Q: A tryptophan sits on a helix of this DUF190 domain-containing protein from Luteibacter, with acidic residues nearby. How does an antibody Fv meet that surface?

The target sequence is: MLIVSYKPFPGKRQALLDLLANHHRTARAQGRLGTERPWLGEGVNGEVVFVVGIDAVESLEAIWEDELLQDIEAAIAGVARMVPLRSVVEADAAFVDLAALPVRGV

The starting Fv is: VH: QVQLQQPGAELVKPGASVKMSCKASGYFEWHDTITWVKQRPGQGLEWIGDIKTVLRKANYNEKFKSKATLTVDTSSSTAYMQLRSLTSEDSAVYYCARTRDLRSPGADYSDYWGQGTSVTVSS VL: DIVLTQSPVSLAVSLGQRATISCRASESLYDRDNNWLYWYQQKPGQAPKLLIYRASNLASGIPARFSGSGSRTDFTLTIHPVEADDVATYYCQQQYDKPWTFGGGTKLEIK

This is the structural model for those sequences.
């Protein structure tokens, strides 16, 4: 299970969501992800938390090295910065409740 | 500003091992890699290997595969290199570098280097 | 392993003039519209400092008098105008295929 947290740049939230959906769709089409649905949540301060299931550790390295996924990841870096989960205020509690967001094309 | 901290010097005996740290400021991101480089006095630079920090996956130059072990503690943002079976050939400065390179056309590239750990192997 | 051959081994250049350093790779470093060659500056007692990434891109905070050019196997670092602060050893490095390898270095001195 992967949990990745982002802070979108001003005006870039929807672009981030579209890129995350594209990244997931691409990695899944390459057979690098499990069959579980991804989860997407939004923090009160506009953070985007993305949760993805993986089948094997070897899939993480393949995702890391894949040229198409790196192109998408470069685009993501243009619209958001990656932040630690602990910086999302909701993650500082024993009970975490994030507003659910749809993952388009899933 | 210094973003990687390395111990300045290590004096060690032949046949021993040494484990040196490379502490990064902040946190490791998905594509952060810690690279280790050797430089003997008055000589050029040799790539020892690197470690993909989030994956905790090391890659080694074959020349150093039996000599070096690379590890990382992501919770403390610290990478480690252990050198084993030390000889006088291992006396060198050892640099760590934090690289954030997406291998995508048009992506930015940055690296930050520690100041190096001087290892002296003497009997 | 990819071998990088730098020339000259050393050079002396007058202040304000042009310094030209060559790096030749034993195989092409070109992939995906990039040449995976990097230039570093190293002063005595200091860590290497990135000047140029992917053959021709100026690293953040590096003066525009540094430039890189070349493609595939033949690469050039140009310093113009040369300043006193440029006294250092310069290394090329390839990140095309592991193990990453460095050139032998070029020592720049002021004439």
């Amino acid at each position: 299970m992967l949990i990745v947290s982002y802070k979108p740049f001003p005006g870039k939230r929807q672009a981030l969501l579209d890129l995350l959906a594209n990244h997931h769709r691409t990695a899944r089409a390459q057979g690098r992800l499990g069959t579980e649905r991804p989860w997407l949540g939004e923090g009160v301060n506009g953070e985007v938390v993305f949760v993805v299931g993986i089948d094997a550790v070897e899939s993480l390295e393949a995702i890391w090295e894949d040229e198409l996924l790196q192109d998408i990841e470069a685009a993501i870096a243009g619209v958001a910065r990656m932040v630690p989960l602990r910086s999302v205020v909701e993650a500082d509690a024993a009970f975490v409740d994030l507003a659910a967001l749809p993952v388009r094309g899933v | 500003q210094v973003q990687l901290q390395q111990p300045g010097a290590e004096l060690v005996k032949p046949g021993a091992s040494v484990k040196m740290s490379c502490k990064a400021s902040g946190y490791f991101e998905w594509h952060d890699t810690i690279t280790w480089v050797k430089q003997r006095p008055g000589q050029g630079l040799e790539w020892i290997g690197d470690i993909k920090t989030v994956l905790r996956k090391a890659n080694y130059n074959e020349k150093f595969k039996s000599k070096a072990t690379l590890t990382v503690d992501t919770s403390s943002s610290t990478a480690y290199m252990q050198l084993r079976s030390l000889t006088s050939e291992d006396s060198a400065v050892y640099y760590c570098a934090r690289t954030r390179d997406l291998r995508s056309p048009g992506a930015d590239y940055s690296d930050y280097w520690g100041q190096g750990t001087s290892v002296t192997v003497s009997s | 392993d990819i071998v990088l051959t730098q020339s000259p081994v050393s050079l002396a250049v007058s202040l304000g003039q042009r310094a030209t350093i060559s790096c030749r790779a034993s195989e092409s470093l070109y992939d995906r519209d990039n040449n995976w060659l990097y230039w570093y500056q190293q002063k005595p007692g200091q860590a290497p400092k990135l000047l140029i990434y992917r053959a021709s891109n100026l690293a953040s905070g590096i003066p525009a008098r540094f430039s890189g050019s070349g493609s595939r196997t033949d690469f050039t670092l140009t310093i113009h105008p040369v300043e006193a602060d440029d006294v250092a050893t310069y290394y090329c490095q390839q990140q095309y295929d592991k193990p990453w390898t460095f050139g032998g270095g070029t020592k720049l001195e002021i004439k």

A: The structures here are models, and every change in binding comes from prediction, not experiment. Numbering runs sequentially along each chain. Heavy-chain W30, H31, K52 and L55 surround that tryptophan, target W64, while heavy-chain Y27 and E29 reach toward target M82 and P84. CDR-H3 lies by target Q70, D71 and A74, and light-chain R32 pairs with target E67 and D71. This design is the first incumbent, the best so far, against which a step is judged.

Q: What comes of heavy-chain L102E/P105T in CDR-H3, with light-chain R32I in CDR-L1?

A: The step is computed to be strongly unfavorable, and no reliable pose emerges. Heavy-chain L102 ordinarily rests on target Q70 and A74, while P105 only grazes D71. Adding a carboxylate near an acidic helix while removing the light-chain arginine's salt bridges plausibly hurts, though the substitutions cannot be separated.

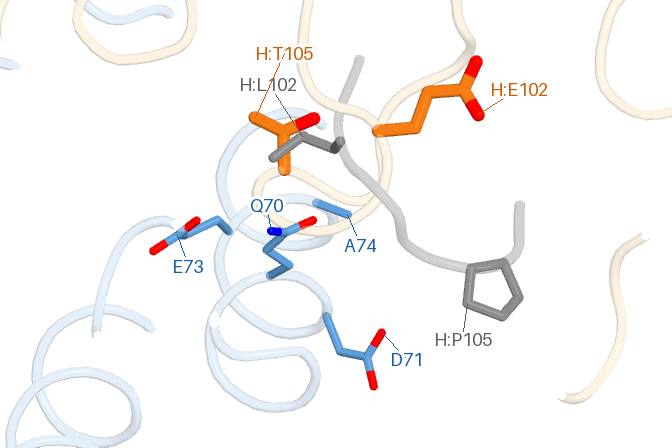
Heavy-chain L102E/P105T is overlaid on the incumbent's pose near target Q70, D71, E73 and A74, with old side chains gray, new ones orange and target residues blue. Here and below, any dashes link polar atoms that lie close in one sampled model; the text goes by what most predictions agree on, which may be fewer bonds.

Q: And heavy-chain K57D alone, in CDR-H2?

A: It is far inferior by the score, with no dependable placement of the Fv. The lysine lies against target E61, so aspartate probably turns an attraction into a repulsion.

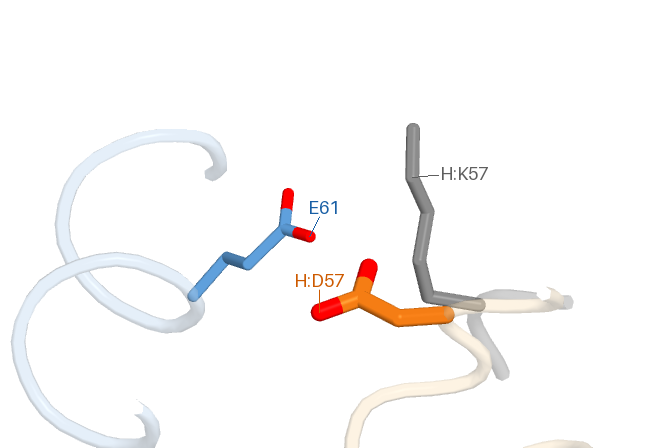
Heavy-chain K57D is overlaid on the incumbent's pose beside target E61.

Q: How does heavy-chain E29D/L55D/L102Y/S104M fare?

A: It is computed to be highly unfavorable, and its pose is uncertain. In the incumbent, these positions touch target M82, the L60/E61/W64 patch, Q70/A74 and D71, respectively. L55D is a reasonable suspect, trading a hydrophobic contact for negative charge beside target E61, but nothing isolates it.

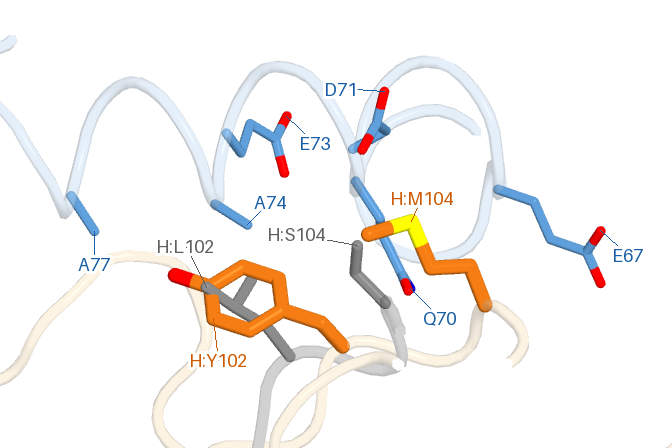
Heavy-chain L102Y/S104M is shown with target E67, Q70, D71, E73, A74 and A77.

Q: What about heavy-chain Y27I, in CDR-H1?

A: It is level with the incumbent by the score, so tyrosine stays. Tyrosine hydrogen-bonds to the backbone of target M82 and leans on P84. Isoleucine gives up that bond but covers both V83 and P84, suggesting that nonpolar contact serves about as well on this target loop.

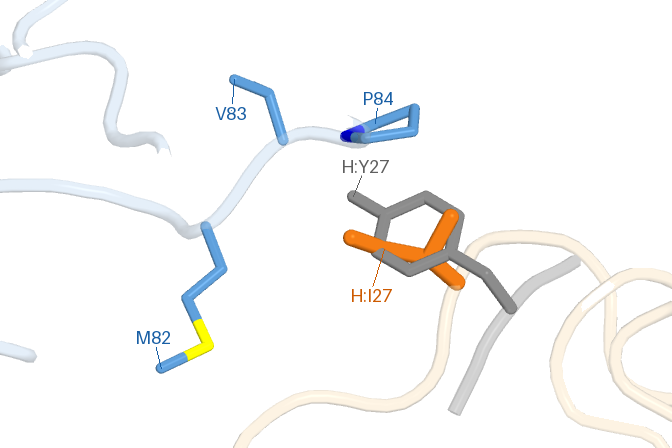
Heavy-chain Y27I is shown beside target M82, V83 and P84.

Q: Suppose heavy-chain R103L/P105L joins light-chain R32L?

A: That is computed to be very unfavorable, leaving no trustworthy pose. Heavy-chain R103 bonds to target Q70 through its backbone, which leucine could in principle also do. The likelier problem is removing two positive charges near an acidic surface, including the one paired with target E67 and D71.

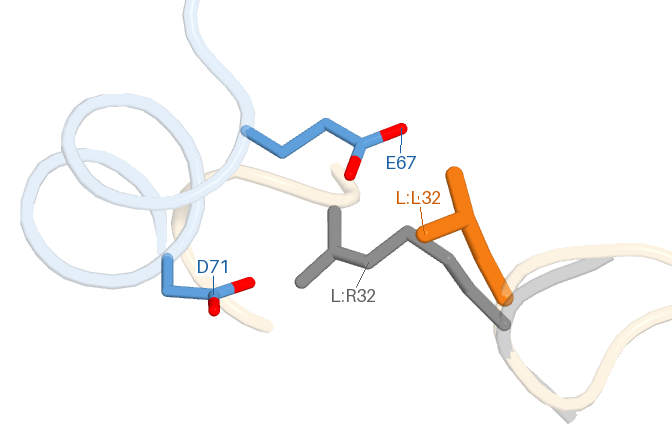
Light-chain R32L is overlaid on the incumbent's pose near target E67 and D71.

Q: And heavy-chain E29L/R103M with light-chain R32D?

A: By the score it is greatly inferior, and the model cannot settle on a pose. The same two arginines disappear, and aspartate would face target E67 and D71 with a like charge. Whether heavy-chain L29 suits target M82 cannot be read from this.

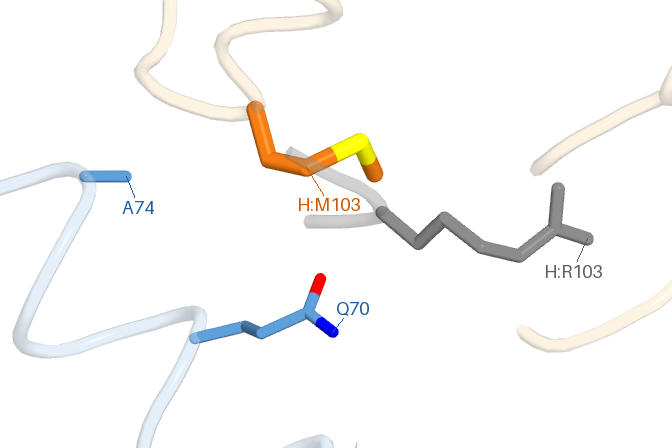
Heavy-chain R103M is overlaid on the incumbent's pose near target Q70 and A74.

Q: What does heavy-chain T33I/L55Y/S104I do across the three loops?

A: It is computed to be about neutral and is not kept. Heavy-chain I33 presses on target W64, which threonine only brushes. Y55 retains leucine's contacts with target L60, E61 and W64 and adds a hydrogen bond to E65. I104 exchanges serine's bond to target D71 for contact with Q70. Meanwhile, heavy-chain H31 loses its packing on target W64 and Q70, so gains and losses may cancel.

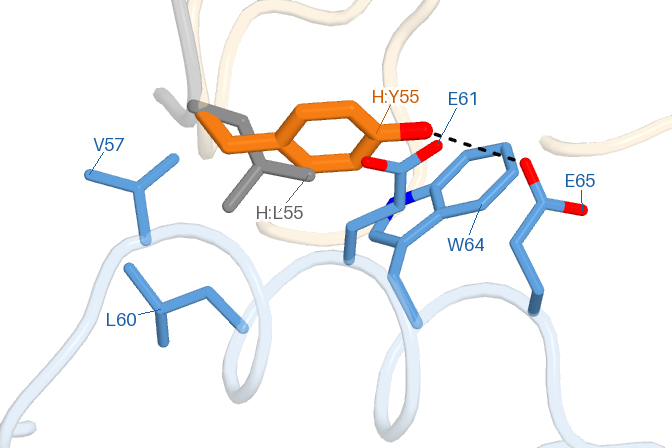
Heavy-chain L55Y is shown with target L60, E61, W64 and E65.

Q: Next is heavy-chain Y27N/K57P with light-chain R32L. What happens?

A: The combination is far inferior by the score and yields no credible pose. It removes the ring resting on target P84, the lysine beside E61 and the arginine bridging E67 and D71. Losing both cations may explain it, and proline could also distort CDR-H2.

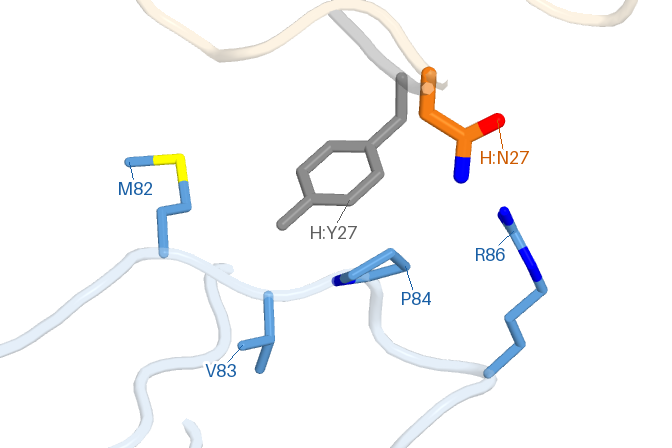
Heavy-chain Y27N is overlaid on the incumbent's pose near target M82, V83, P84 and R86.

Q: How about heavy-chain H31R/K52R/L55G/P105Y?

A: It is computed to be unfavorable. Heavy-chain R31 turns histidine's hydrogen bond with target E73 into a salt bridge and bonds to the backbone of I63 and W64. R52 keeps lysine's bridge to target E65 but not E61, and Y105, like proline, only skims D71. Glycine abandons leucine's packing on target L60, E61 and W64, and heavy-chain W30 also loses its hold on W64. Uncovering that tryptophan may outweigh the new polar bonds.

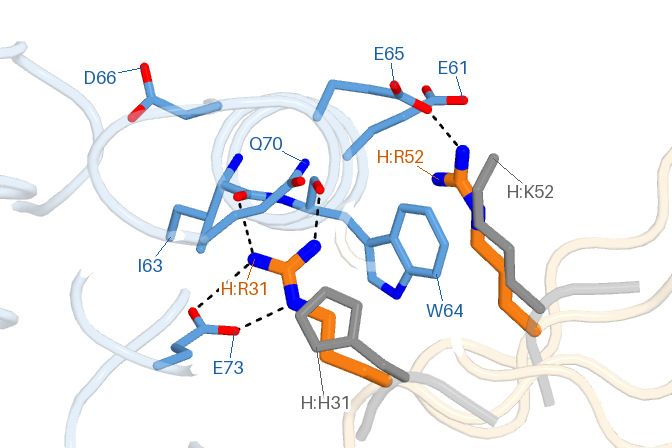
Heavy-chain H31R/K52R is shown with target E61, I63, W64, E65, Q70 and E73.

Q: What does heavy-chain L102Y do by itself?

A: It is superior by the score and becomes the incumbent. Where leucine touches target Q70 and A74, tyrosine lies along E73, A74 and A77. The small alanines probably leave room for a broad ring against the helix. Heavy-chain W30 also gains a hydrogen bond to target E73, although K52 loses its bridge to E61. The same substitution appears in the third step, so a poor combination can hide a useful member.

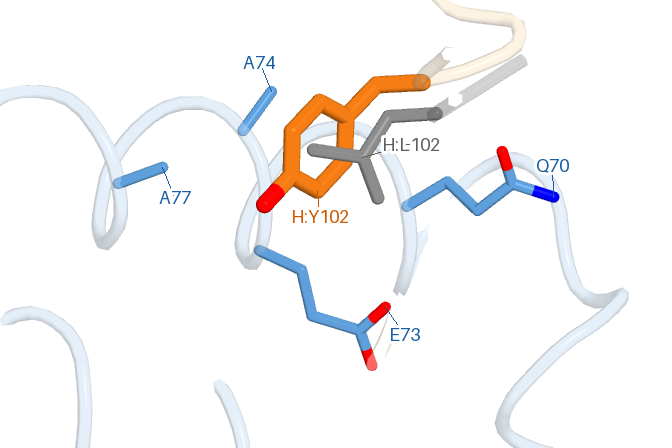
Heavy-chain L102Y is shown with target Q70, E73, A74 and A77.

Q: From there, what of heavy-chain S104G/P105A with light-chain R32F?

A: This step is inferior by the score. Heavy-chain G104 loses serine's hydrogen bond to target D71, though A105 supplies one from its backbone, which has the amide hydrogen that proline lacks. Light-chain F32 makes no lasting contact, forfeiting both salt bridges, which seems the likeliest cost.

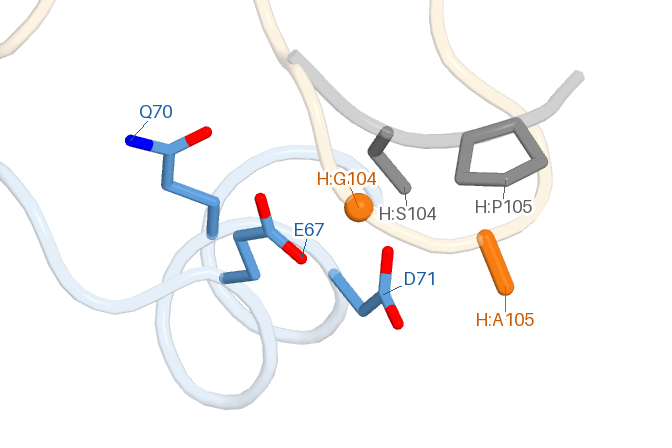
Heavy-chain S104G/P105A is shown with target E67, Q70 and D71.

Q: And heavy-chain Y102F?

A: It is computed to make little difference, and tyrosine remains. Phenylalanine covers the same target residues, E73, A74 and A77, implying that the ring matters more than the hydroxyl.

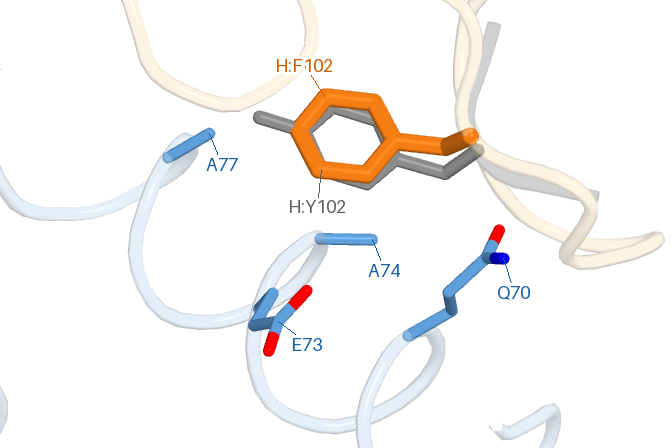
Heavy-chain Y102F is shown with target Q70, E73, A74 and A77.

Q: What follows from heavy-chain E29Q/H31R/D101Q?

A: The trio is computed to be favorable and is carried forward. Heavy-chain Q29 keeps glutamate's contact with target M82, adds a bond to its backbone and reaches R81. R31 bonds to the backbone of target W64 and still touches W64 and Q70, but loses histidine's bond to E73. Q101, like aspartate, hardly meets target Q70. In the framework, the backbone of heavy-chain S75 gains a bond to target R86. Removing two negative charges and adding a positive one plausibly suits this acidic site, though no single substitution earns the credit.

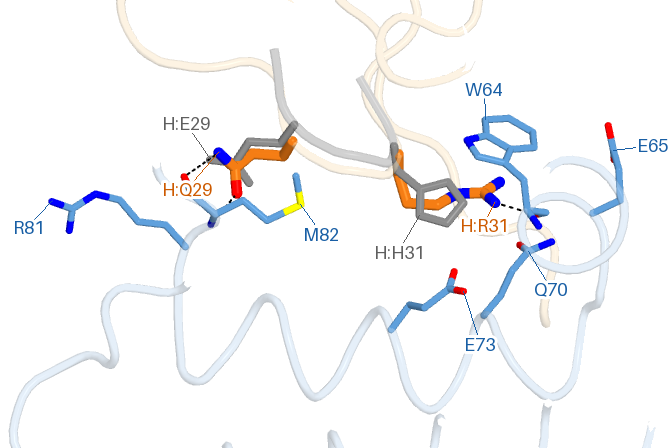
Heavy-chain E29Q/H31R is shown with target W64, Q70, E73, R81 and M82.

Q: What about light-chain R32K?

A: By the score it is roughly equal, so arginine is retained. In this incumbent, arginine both touches and forms a salt bridge with target E67, and lysine preserves the bridge. Every step that removes this positive charge fares worse, albeit alongside other substitutions, so charge appears to matter more than shape.

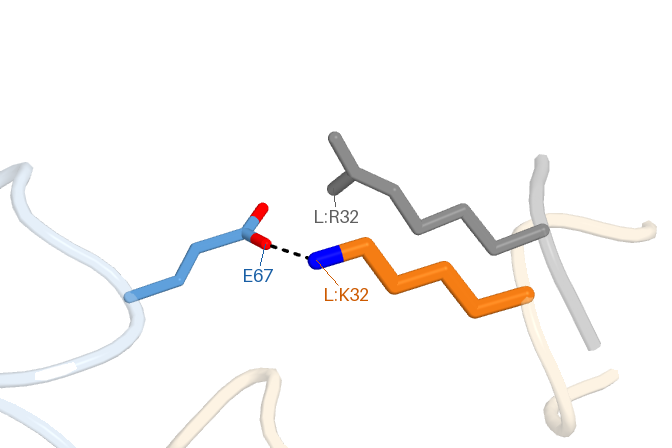
Light-chain R32K is shown beside target E67.

Q: How does heavy-chain R31I/V54Y/Q101Y turn out?

A: It is computed to be sharply unfavorable. Heavy-chain Y54 and Y101 gain packing on target M82 and W64, respectively, where their predecessors make little contact. However, I31 gives up arginine's hold on target W64 and Q70, sitting instead by E73 and A74, and Q29 slips from R81 and M82 toward A77 and A80. CDR-H1 seems displaced, perhaps because isoleucine cannot supply arginine's side-chain hydrogen bonds.

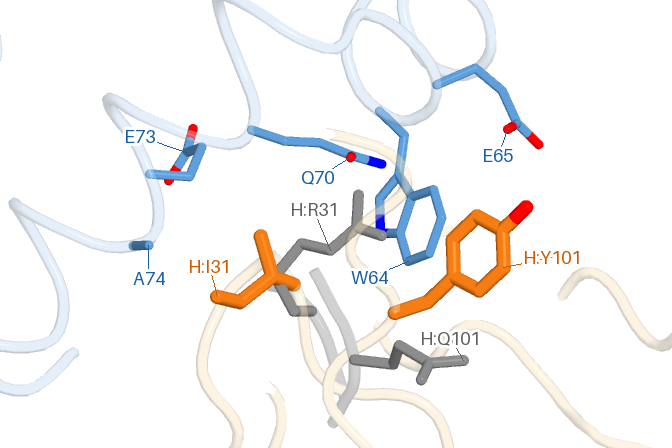
Heavy-chain R31I/Q101Y is shown with target W64, E65, Q70, E73 and A74.

Q: And heavy-chain Q29R/Y102K/R103F?

A: That set is markedly inferior by the score, with no convincing pose. It puts arginine where glutamine touches target R81, risking repulsion, strips the ring from target Q70, E73 and A74, and replaces a CDR-H3 arginine. Any of these could contribute; more positive charge is evidently not enough regardless of position.

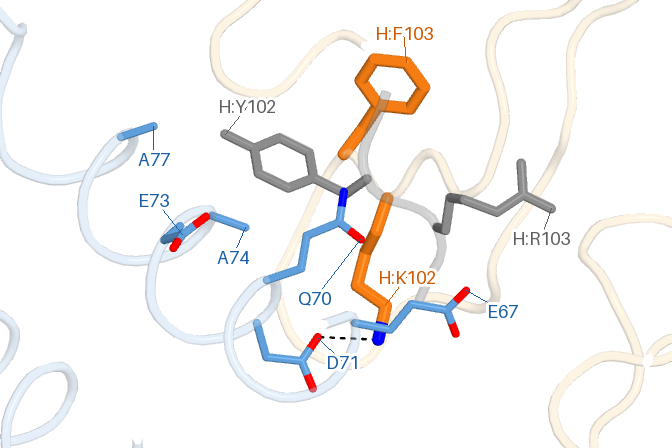
Heavy-chain Y102K/R103F is overlaid on the incumbent's pose near target Q70, D71, E73 and A74.

Q: What of heavy-chain V54F/P105A with light-chain A59Q/K98Y?

A: The step is computed to be favorable, giving a new incumbent. Heavy-chain F54 settles against target M82, which valine scarcely reaches, and aromatic rings generally pair well with methionine. Yet tyrosine makes that contact in an unfavorable set, so it guarantees nothing. Heavy-chain A105 only grazes target D71, and the light-chain positions, in CDR-L2 and CDR-L3, make no steady contact before or after, so contacts cannot explain any part they play. Heavy-chain R31 gains a salt bridge to target E73, while W30 loses its backbone bond to W64.

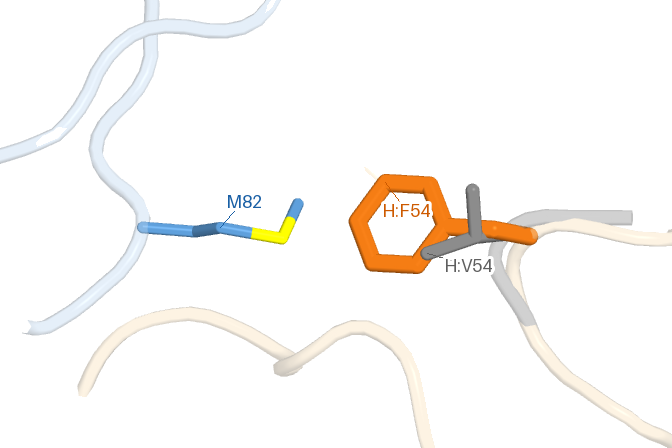
Heavy-chain V54F is shown beside target M82.

Q: Which design is best overall?

A: This last incumbent, which is far superior to the start by the score and has a confidently modelled interface. It carries heavy-chain E29Q/H31R/V54F/D101Q/L102Y/P105A and light-chain A59Q/K98Y.

Its sequence is: VH: QVQLQQPGAELVKPGASVKMSCKASGYFQWRDTITWVKQRPGQGLEWIGDIKTFLRKANYNEKFKSKATLTVDTSSSTAYMQLRSLTSEDSAVYYCARTRQYRSAGADYSDYWGQGTSVTVSS VL: DIVLTQSPVSLAVSLGQRATISCRASESLYDRDNNWLYWYQQKPGQAPKLLIYRASNLQSGIPARFSGSGSRTDFTLTIHPVEADDVATYYCQQQYDYPWTFGGGTKLEIK

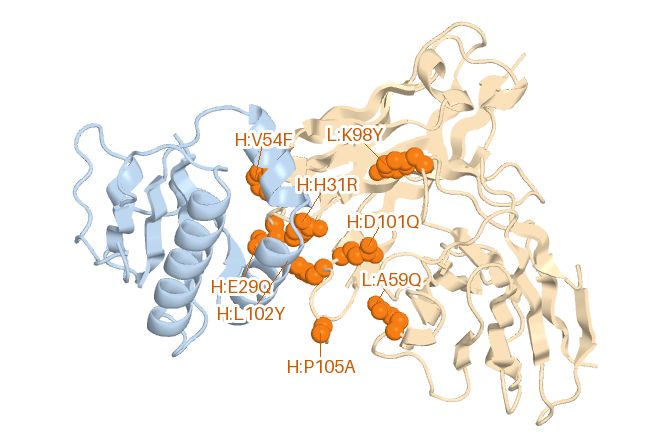
The final complex shows the target in pale blue, the binder in pale orange and side chains differing from the start as orange spheres.

Q: What does this target want from a binder?

A: The predictions favor keeping target W64 enclosed by heavy-chain W30, R31, K52 and a sizeable residue at 55, leucine or possibly tyrosine. They favor cations facing the acidic residues: heavy-chain K57 at target E61, K52 at E65 and R31 at E73, with light-chain arginine or lysine at 32 facing E67.

An aromatic ring at heavy-chain 102, along target E73 and A74, is the one gain traced to a single substitution. Tyrosine or isoleucine at heavy-chain 27 suits target V83 and P84, while Q29 and F54 around target M82 are supported only within combinations.

Above all, the predictions argue against a negative charge at heavy-chain 57. With less certainty, because these come in groups, they disfavor acids at heavy-chain 55 or 102, glycine at 55, isoleucine at 31, replacing heavy-chain R103, and losing the positive charge at light-chain 32.